# Side-chain changes in a minibinder against a bacterial tetratricopeptide repeat protein

A leucine at the end of a target helix lies at the centre of this binding site, where both helices of a 63-residue minibinder meet it. The target is a bacterial tetratricopeptide repeat-containing protein, possibly a single domain of it. All structures and binding effects described here are computed, and none is measured.

Target sequence: MIPQTQTTEKREFALKPLSKSGIDAALEKAEQYRLLNQPRLAESICLDILAVEPGHQKASVVLLLALTDQFGQSSAKTATQAKDIANSLSDEYDRLYYTGIIHERQGSASLNARTHGSDFDAYEWYTEAMEYYEKADAVNPNSKNEDPILRWNTCVRIISENHLRQRPLDDLLPALE

Starting binder sequence: SSTEEEDEIEKKRLIAMFNATDQQLKDAEDEAYKNGSSPELEGKIAGLKAEANYLREEAMKYL

In silico complex, binder last:
């Protein structure tokens, strides 16, 4: 028997396609993994669904949310990927609302970074989120869906409680004195 | 089946308990950052982390 350590071997594994009949159950599991703070597992399932049904709107939303759960972690590409997904959503309300969510959660990641200047970055992210929530609210003015207002109010409270402020112009220009 | 219904109820209960515990953990960590930590607060944080992990592991048995 020849020891495996004397022959270097790299094994590659292929992804297996999900059956279309299994999509609903898989999506439910992805949503539950998110609630258990397991966003990478939720992301993996949503990618399997989208590989079979690329236009699946609910899986796109769950994937987007799972990516936002990972902001502030080692992967730098999640914010760009989340924005691409939000822009691909078919409903105008969803495009605006979930773009707001992305900005709000980038704000939270900046706030939690707790480095010099990150509070100014957080203020900018939260105020951009608030603009998107206003636009989303305007899309369906007779709707009983209050989510954009709830998110706006949360952003207001976060800004107030953490004393977040706009970056002063002086920080962007060299000292004149 | 009643067993499937019982499992679904227990799963939802465990997920709800996990989310409540995880929120308490986030609140305690924020308090430590804003107001300074202490041995008592660090013990609370460690206990909340252990309980959140336990609840997550139990809930995942139903997934």
């Amino acid at each position: 028997m020849i020891p495996q350590t004397q022959t270097t071997e790299k094994r590659e594994f292929a992804l297996k396609p999900l059956s279309k009949s299994g999509i609903d159950a898989a999506l439910e599991k992805a949503e539950q993994y998110r609630l258990l703070n397991q966003p990478r597992l939720a992301e993996s399932i949503c990618l399997d669904i989208l590989a079979v049904e690329p236009g699946h709107q609910k899986a796109s939303v769950v994937l987007l949310l799972a990516l936002t759960d990972q902001f502030g972690q080692s992967s730098a590409k999640t914010a760009t990927q989340a924005k691409d997904i939000a822009n691909s959503l078919s409903d105008e309300y969803d495009r605006l609302y979930y773009t707001g969510i992305i900005h709000e959660r980038q704000g939270s990641a900046s706030l939690n970074a707790r480095t010099h200047g990150s509070d100014f970055d957080a203020y900018e992210w939260y105020t951009e989120a608030m603009e998107y929530y206003e636009k989303a609210d305007a899309v369906n003015p007779n709707s009983k869906n209050e989510d954009p207002i709830l998110r706006w109010n949360t952003c207001v409270r976060i800004i107030s409680e953490n004393h977040l402020r706009q970056r002063p112009l002086d920080d962007l220009l060299p000292a004149l004195e | 089946s009643s067993t499937e219904e019982e499992d679904e109820i227990e799963k939802k209960r465990l997920i709800a308990m996990f989310n409540a515990t995880d929120q308490q953990l986030k609140d305690a960590e924020d308090e430590a950052y804003k107001n300074g930590s202490s041995p008592e607060l660090e013990g609370k944080i460690a206990g909340l982390k252990a309980e959140a992990n336990y609840l997550r592991e139990e809930a995942m048995k139903y997934l």

That leucine is L36. Binder helix 1 lies against it and the neighbouring target residues Q32, L35 and N37, while farther along, binder D30 forms a salt bridge with target R114. Helix 2 faces target Y33, L36 and Q38. Every mutation is in the binder. Each variant is made from and compared with the incumbent, the best design so far.

## K11N, Y33D and K34G

In helix 1, K11 hydrogen-bonds to and rests against target Q32, binder Y33 lies on target R114, and K34 grazes target N162. The variant ranks worse than the starting design. It has no reliable pose, so the cause is uncertain, although shorter side chains could lose these contacts and glycine could weaken the helix.

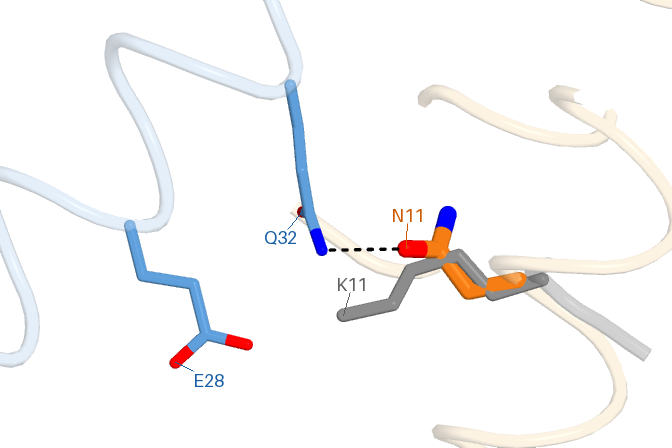
K11N near target E28 and Q32, with the old side chain in gray, the new one in orange and target residues in blue. Dashes in these pictures mark polar contacts in a single prediction; only those that persist from model to model count as bonds in the text.

## F18Y, D22Y and M60T

In helix 1, F18 sits against target L36 and N37, and D22 has no lasting contact. M60, in helix 2, lies on target Y33. Together the mutations are expected to enhance affinity, and the variant becomes the incumbent.

Y18 keeps the ring's contacts, reaches target L35 and hydrogen-bonds to the backbone of L36. Y22 both packs against and hydrogen-bonds to target N37, whereas T60 only brushes target L36. Tyrosine plausibly suits this junction of helix and loop, offering a ring to the leucines and a hydroxyl to exposed polar groups, but this variant isolates no single mutation.

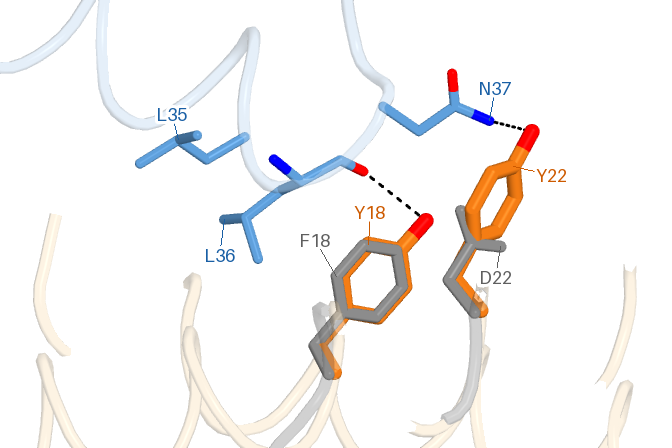
F18Y and D22Y beside target L35, L36 and N37.

## R56Y

R56, in helix 2, leans on Q38 in the target loop. Tyrosine here brings a large predicted loss. The binder can no longer be placed with confidence, perhaps because a rigid ring cannot adapt to the loop as arginine does.

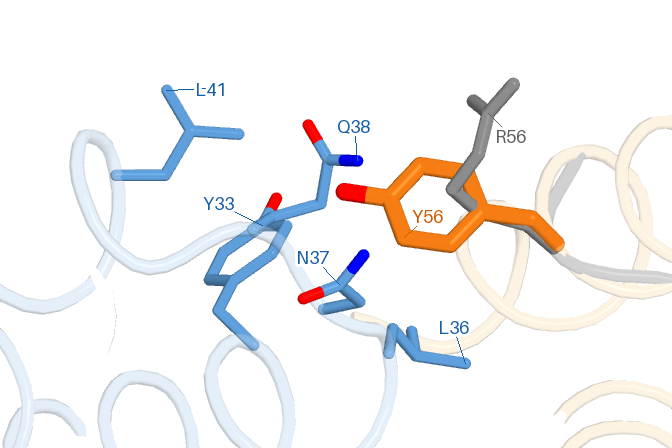
R56Y overlaid on the earlier design's pose, with target Y33, L36, N37, Q38 and L41.

## Y22Q, Y33Q, R56H and T60F

In helix 1, Y22 hydrogen-bonds to target N37 and binder Y33 meets target R114. In helix 2, R56 contacts target Q38 and T60 skims target L36. The variant is far inferior by the score. No dependable complex emerges, and with both helices altered, the loss cannot be assigned to one mutation.

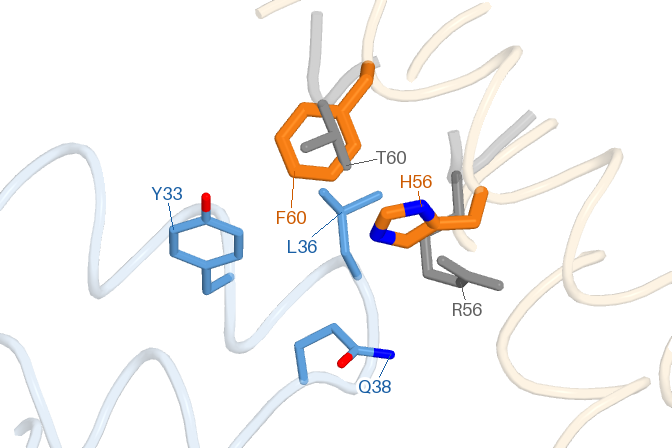
R56H and T60F with target Y33, L36 and Q38.

## K11H

K11 lies along target Q32 and hydrogen-bonds to it. Histidine in its place is expected to reduce affinity sharply. The binding mode becomes uncertain. A short, stiff imidazole may fit poorly where the flexible lysine lay.

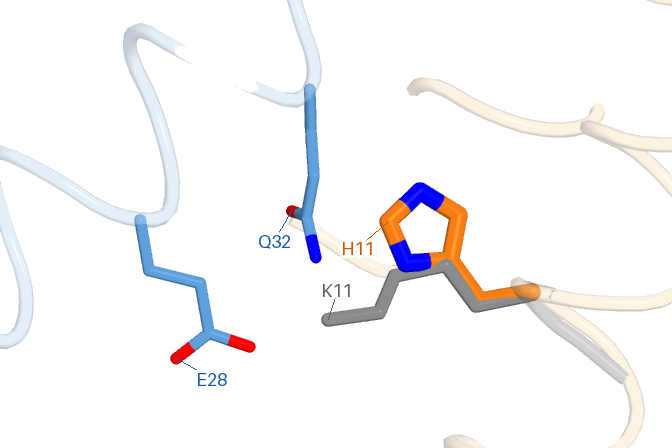
K11H superposed on the earlier design's pose, near target E28 and Q32.

## Y22Q

Y22 engages target N37 through packing and a hydrogen bond. With glutamine there, the design ranks worse. Q22 scarcely reaches N37, and binder I15 loses its packing against target Q32. Glutamine can also form hydrogen bonds, so the reach and broad surface of tyrosine probably matter. This suggests that Y22 contributes to the earlier predicted gain.

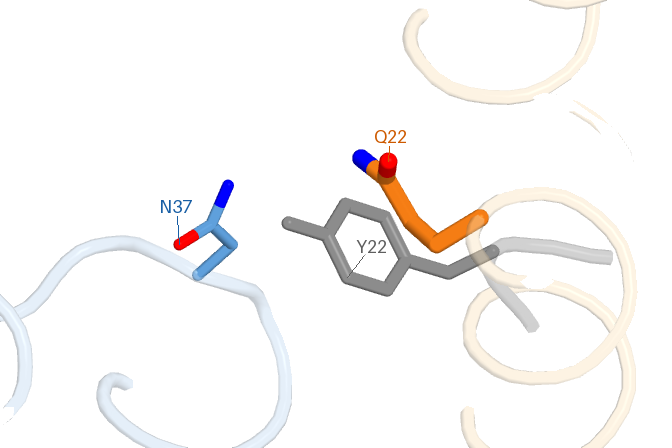
Y22Q next to target N37.

## K11Y, Y18H, R56V and T60M

K11 bonds to target Q32, and Y18 covers target L35 to N37 while bonding to the L36 backbone. R56 rests on target Q38, and T60 lightly touches target L36. The combination gives a large predicted loss. Without a trustworthy pose, the contacts cannot show which change is responsible.

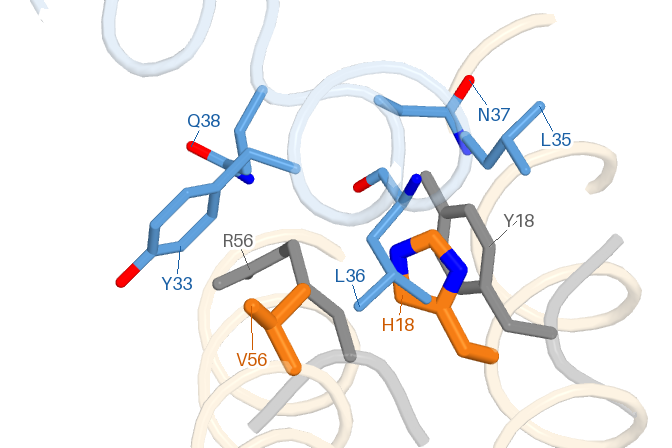
Y18H and R56V among target Y33, L35, L36, N37 and Q38.

## I15M, Y18N and Y22F

These positions follow one face of helix 1. I15 nestles among target Q32, L35 and L36, while Y18 and Y22 hydrogen-bond to the target's L36 backbone and N37, respectively. The variant ranks far worse. Its placement is unresolved, but removing the ring at 18 and the hydroxyl at 22 could weaken packing and hydrogen bonding together.

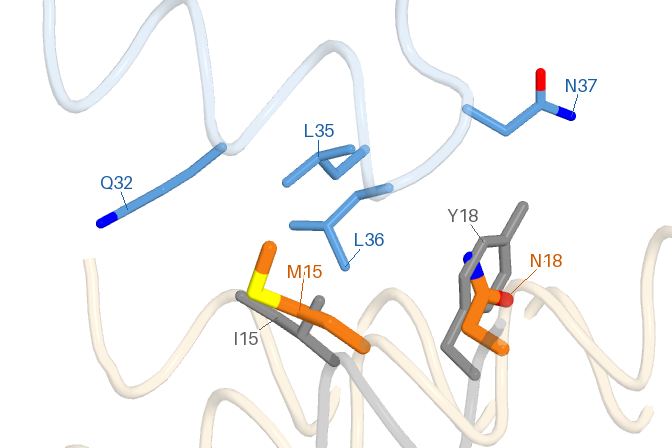
I15M and Y18N facing target Q32, L35, L36 and N37.

## K11L, I15S, N19H and Y22S

Along helix 1, K11 bonds to target Q32, I15 contacts Q32 and the target leucine pair, N19 grazes target L35, and Y22 bonds to target N37. This set is inferior by the score.

H19 packs against target L35, but L11 and S15 make only glancing contacts and S22 has no steady partner. Binder E8 also no longer sits near target E28. The thinner packing and missing hydrogen bonds probably outweigh what H19 adds. A pose survives without K11, so the lost lysine bond alone seems insufficient to explain K11H.

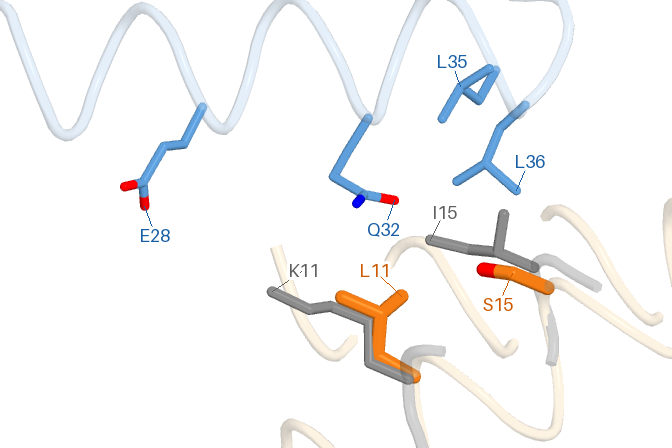
I15S and K11L with target E28, Q32, L35 and L36.

## E8R

E8, early in helix 1, sits close to the like charge of target E28. Reversing its charge is expected to reduce affinity greatly. No convincing pose is found, and the earlier contacts do not explain the result, since simple electrostatics would favor arginine.

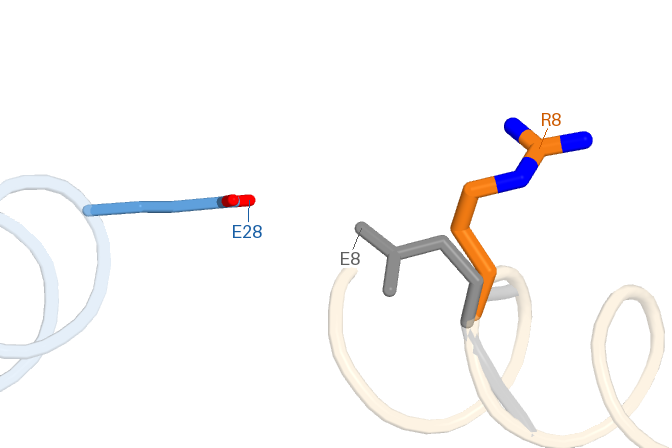
E8R laid onto the earlier design's pose, beside target E28.

## K11S, Y22A and K34E

K11 and Y22 hydrogen-bond to target Q32 and N37, respectively, and K34 just reaches target N162. The outcome is a large predicted loss. The binder's position is poorly defined. Serine and alanine are probably too short to keep the old contacts, and the effect of the charge reversal at 34 cannot be separated from theirs.

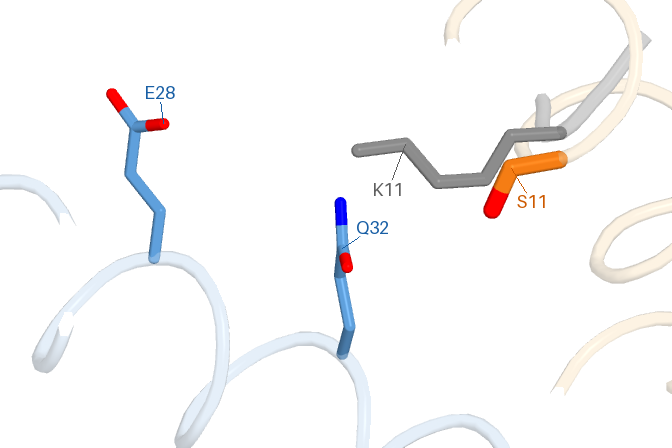
K11S near target E28 and Q32.

## R56L

R56 extends from helix 2 to lie against target Q38. The leucine variant is far inferior by the score. It yields no reliable complex, possibly because a branched hydrocarbon offers nothing to the polar groups where the target helix ends.

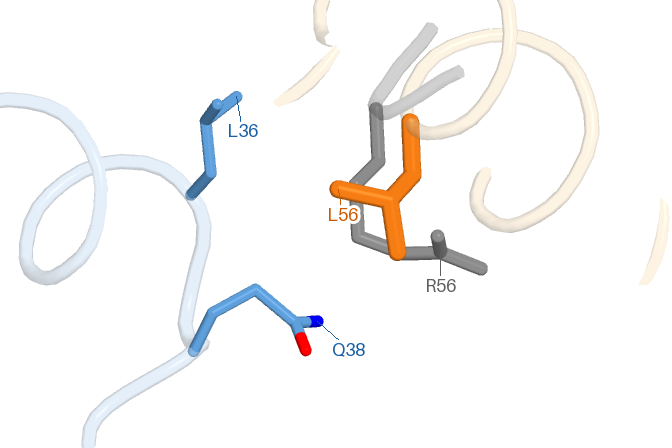
R56L with target L36 and Q38.

## R56N

R56 touches target Q38 without hydrogen-bonding to it. With asparagine, the design ranks better and becomes the incumbent, retaining Y18, Y22 and T60.

N56 packs against target L36 and hydrogen-bonds to both its backbone and target Q38. Binder T60 gains a hydrogen bond to Q38 as well, while Y18 gives up its bond to the L36 backbone. Backbone carbonyls at the end of a helix often lack partners, and a short amide appears to have the right reach for this one. Leucine lacks such a group, and tyrosine is much bulkier.

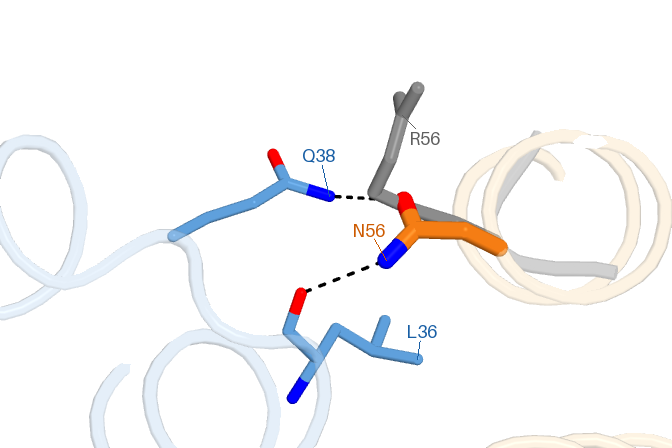
R56N with target L36 and Q38.

## E8N

E8 still lies near the negatively charged target E28. Neutral asparagine leaves the ranking about the same, and the incumbent keeps E8. N8 makes no persistent target contact, which suggests that the repulsion it removes costs little.

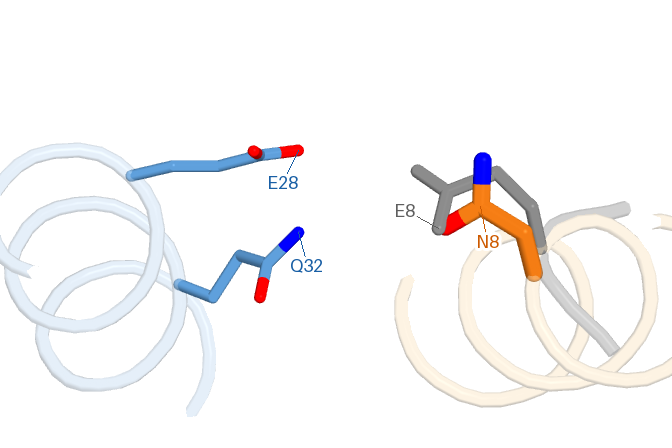
E8N near target E28 and Q32.

## N56T

N56 bridges the target's L36 backbone and Q38 with hydrogen bonds. Threonine is expected to reduce affinity substantially. The pose is no longer secure. Being small and polar is apparently not enough, as the hydroxyl of β-branched threonine probably cannot span the partners that the amide joins.

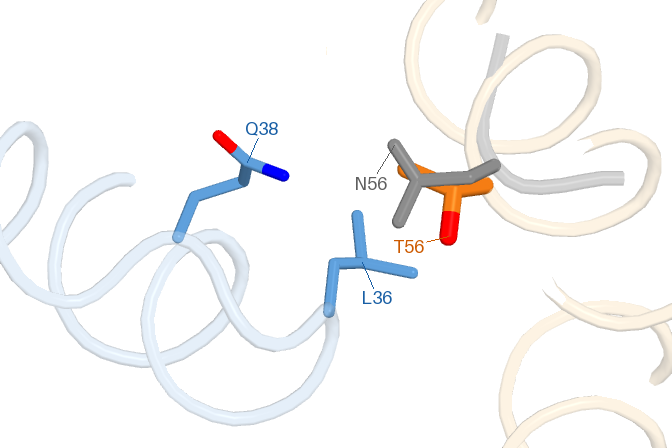
N56T beside target L36 and Q38.

## I15N, N56L and T60Y

I15 packs among target Q32, L35 and L36, N56 bonds to target L36 and Q38, and T60 also bonds to Q38. The variant ranks far worse. No clear pose is available, but a plausible reading is mismatched chemistry, with a polar group facing the leucines and a hydrocarbon and a bulky ring facing the polar loop.

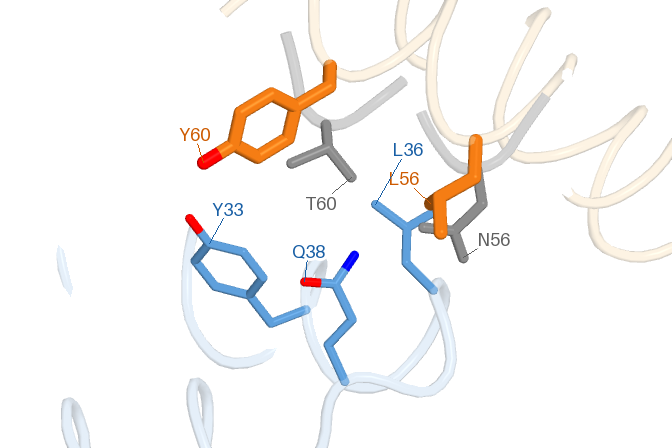
T60Y and N56L overlaid on the earlier design's pose, with target Y33, L36 and Q38.

## N19R, T21A, E51L and N53D

N19 makes faint contact with target L35, while T21 in helix 1 and E51 and N53 in helix 2 have no stable target partner. The result is a predicted gain, and all four mutations pass into the incumbent.

R19 lies against target L35 and hydrogen-bonds to its backbone, a role suited to arginine's long stem and hydrogen-donating tip. A21, L51 and D53 still make no steady contact. R19 thus offers the most visible explanation, but it is not tested alone, and the others may act through the binder's own fold.

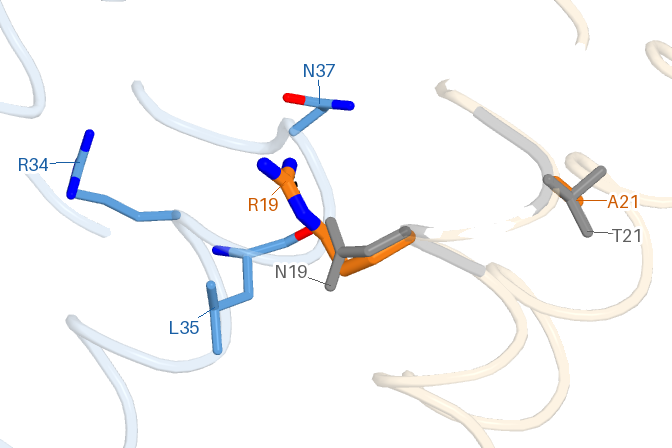
N19R and T21A with target R34, L35 and N37.

## The combined design: F18Y, N19R, T21A, D22Y, E51L, N53D, R56N and M60T

This incumbent is the best design overall. It ranks far better than the start, and its interface is predicted with confidence.

Final binder sequence: SSTEEEDEIEKKRLIAMYRAAYQQLKDAEDEAYKNGSSPELEGKIAGLKALADYLNEEATKYL

In this model, Y18 supplies the hydrogen bond to target N37, and Y22 keeps only its packing there. At the edges, binder K34 hydrogen-bonds to target N162, and binder L63 makes a backbone hydrogen bond with target K29.

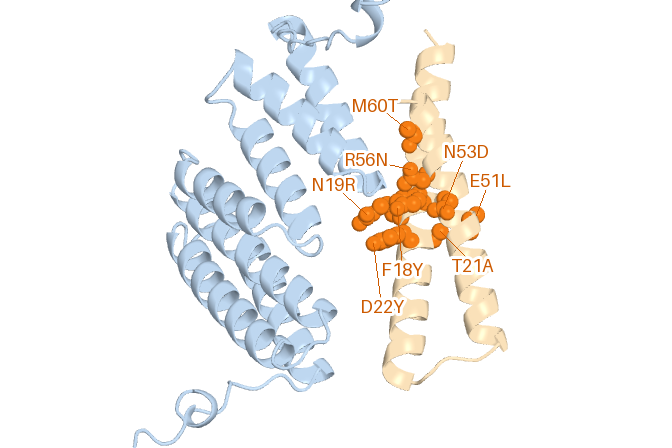
The whole final complex, with the target in pale blue, the binder in pale orange and side chains that differ from the start as orange spheres.

## What the predictions favor

The predictions favor a binder that covers target L35 and L36 and supplies hydrogen bonds to their backbone and the adjoining loop. On helix 1, this means nonpolar I15 against the leucines, tyrosines at 18 and 22 against target N37, a long donor such as arginine at 19, and lysine at 11 along target Q32. On helix 2, they favor asparagine at 56, with the small hydroxyl side chain of T60 sharing target Q38.

Single mutations support K11, Y22 and N56, whereas the other preferences rest on combined changes and modelled contacts. The best design also keeps A59 against target L36, L63 against target Q32 and Y33, and binder D30 and Y33 at target R114, none of them tested alone.

The predictions disfavor tyrosine, leucine or threonine at 56, histidine at 11 and glutamine at 22. They also give no support to relieving the like-charge pair at binder position 8, where asparagine is neutral in effect and arginine brings a large predicted loss.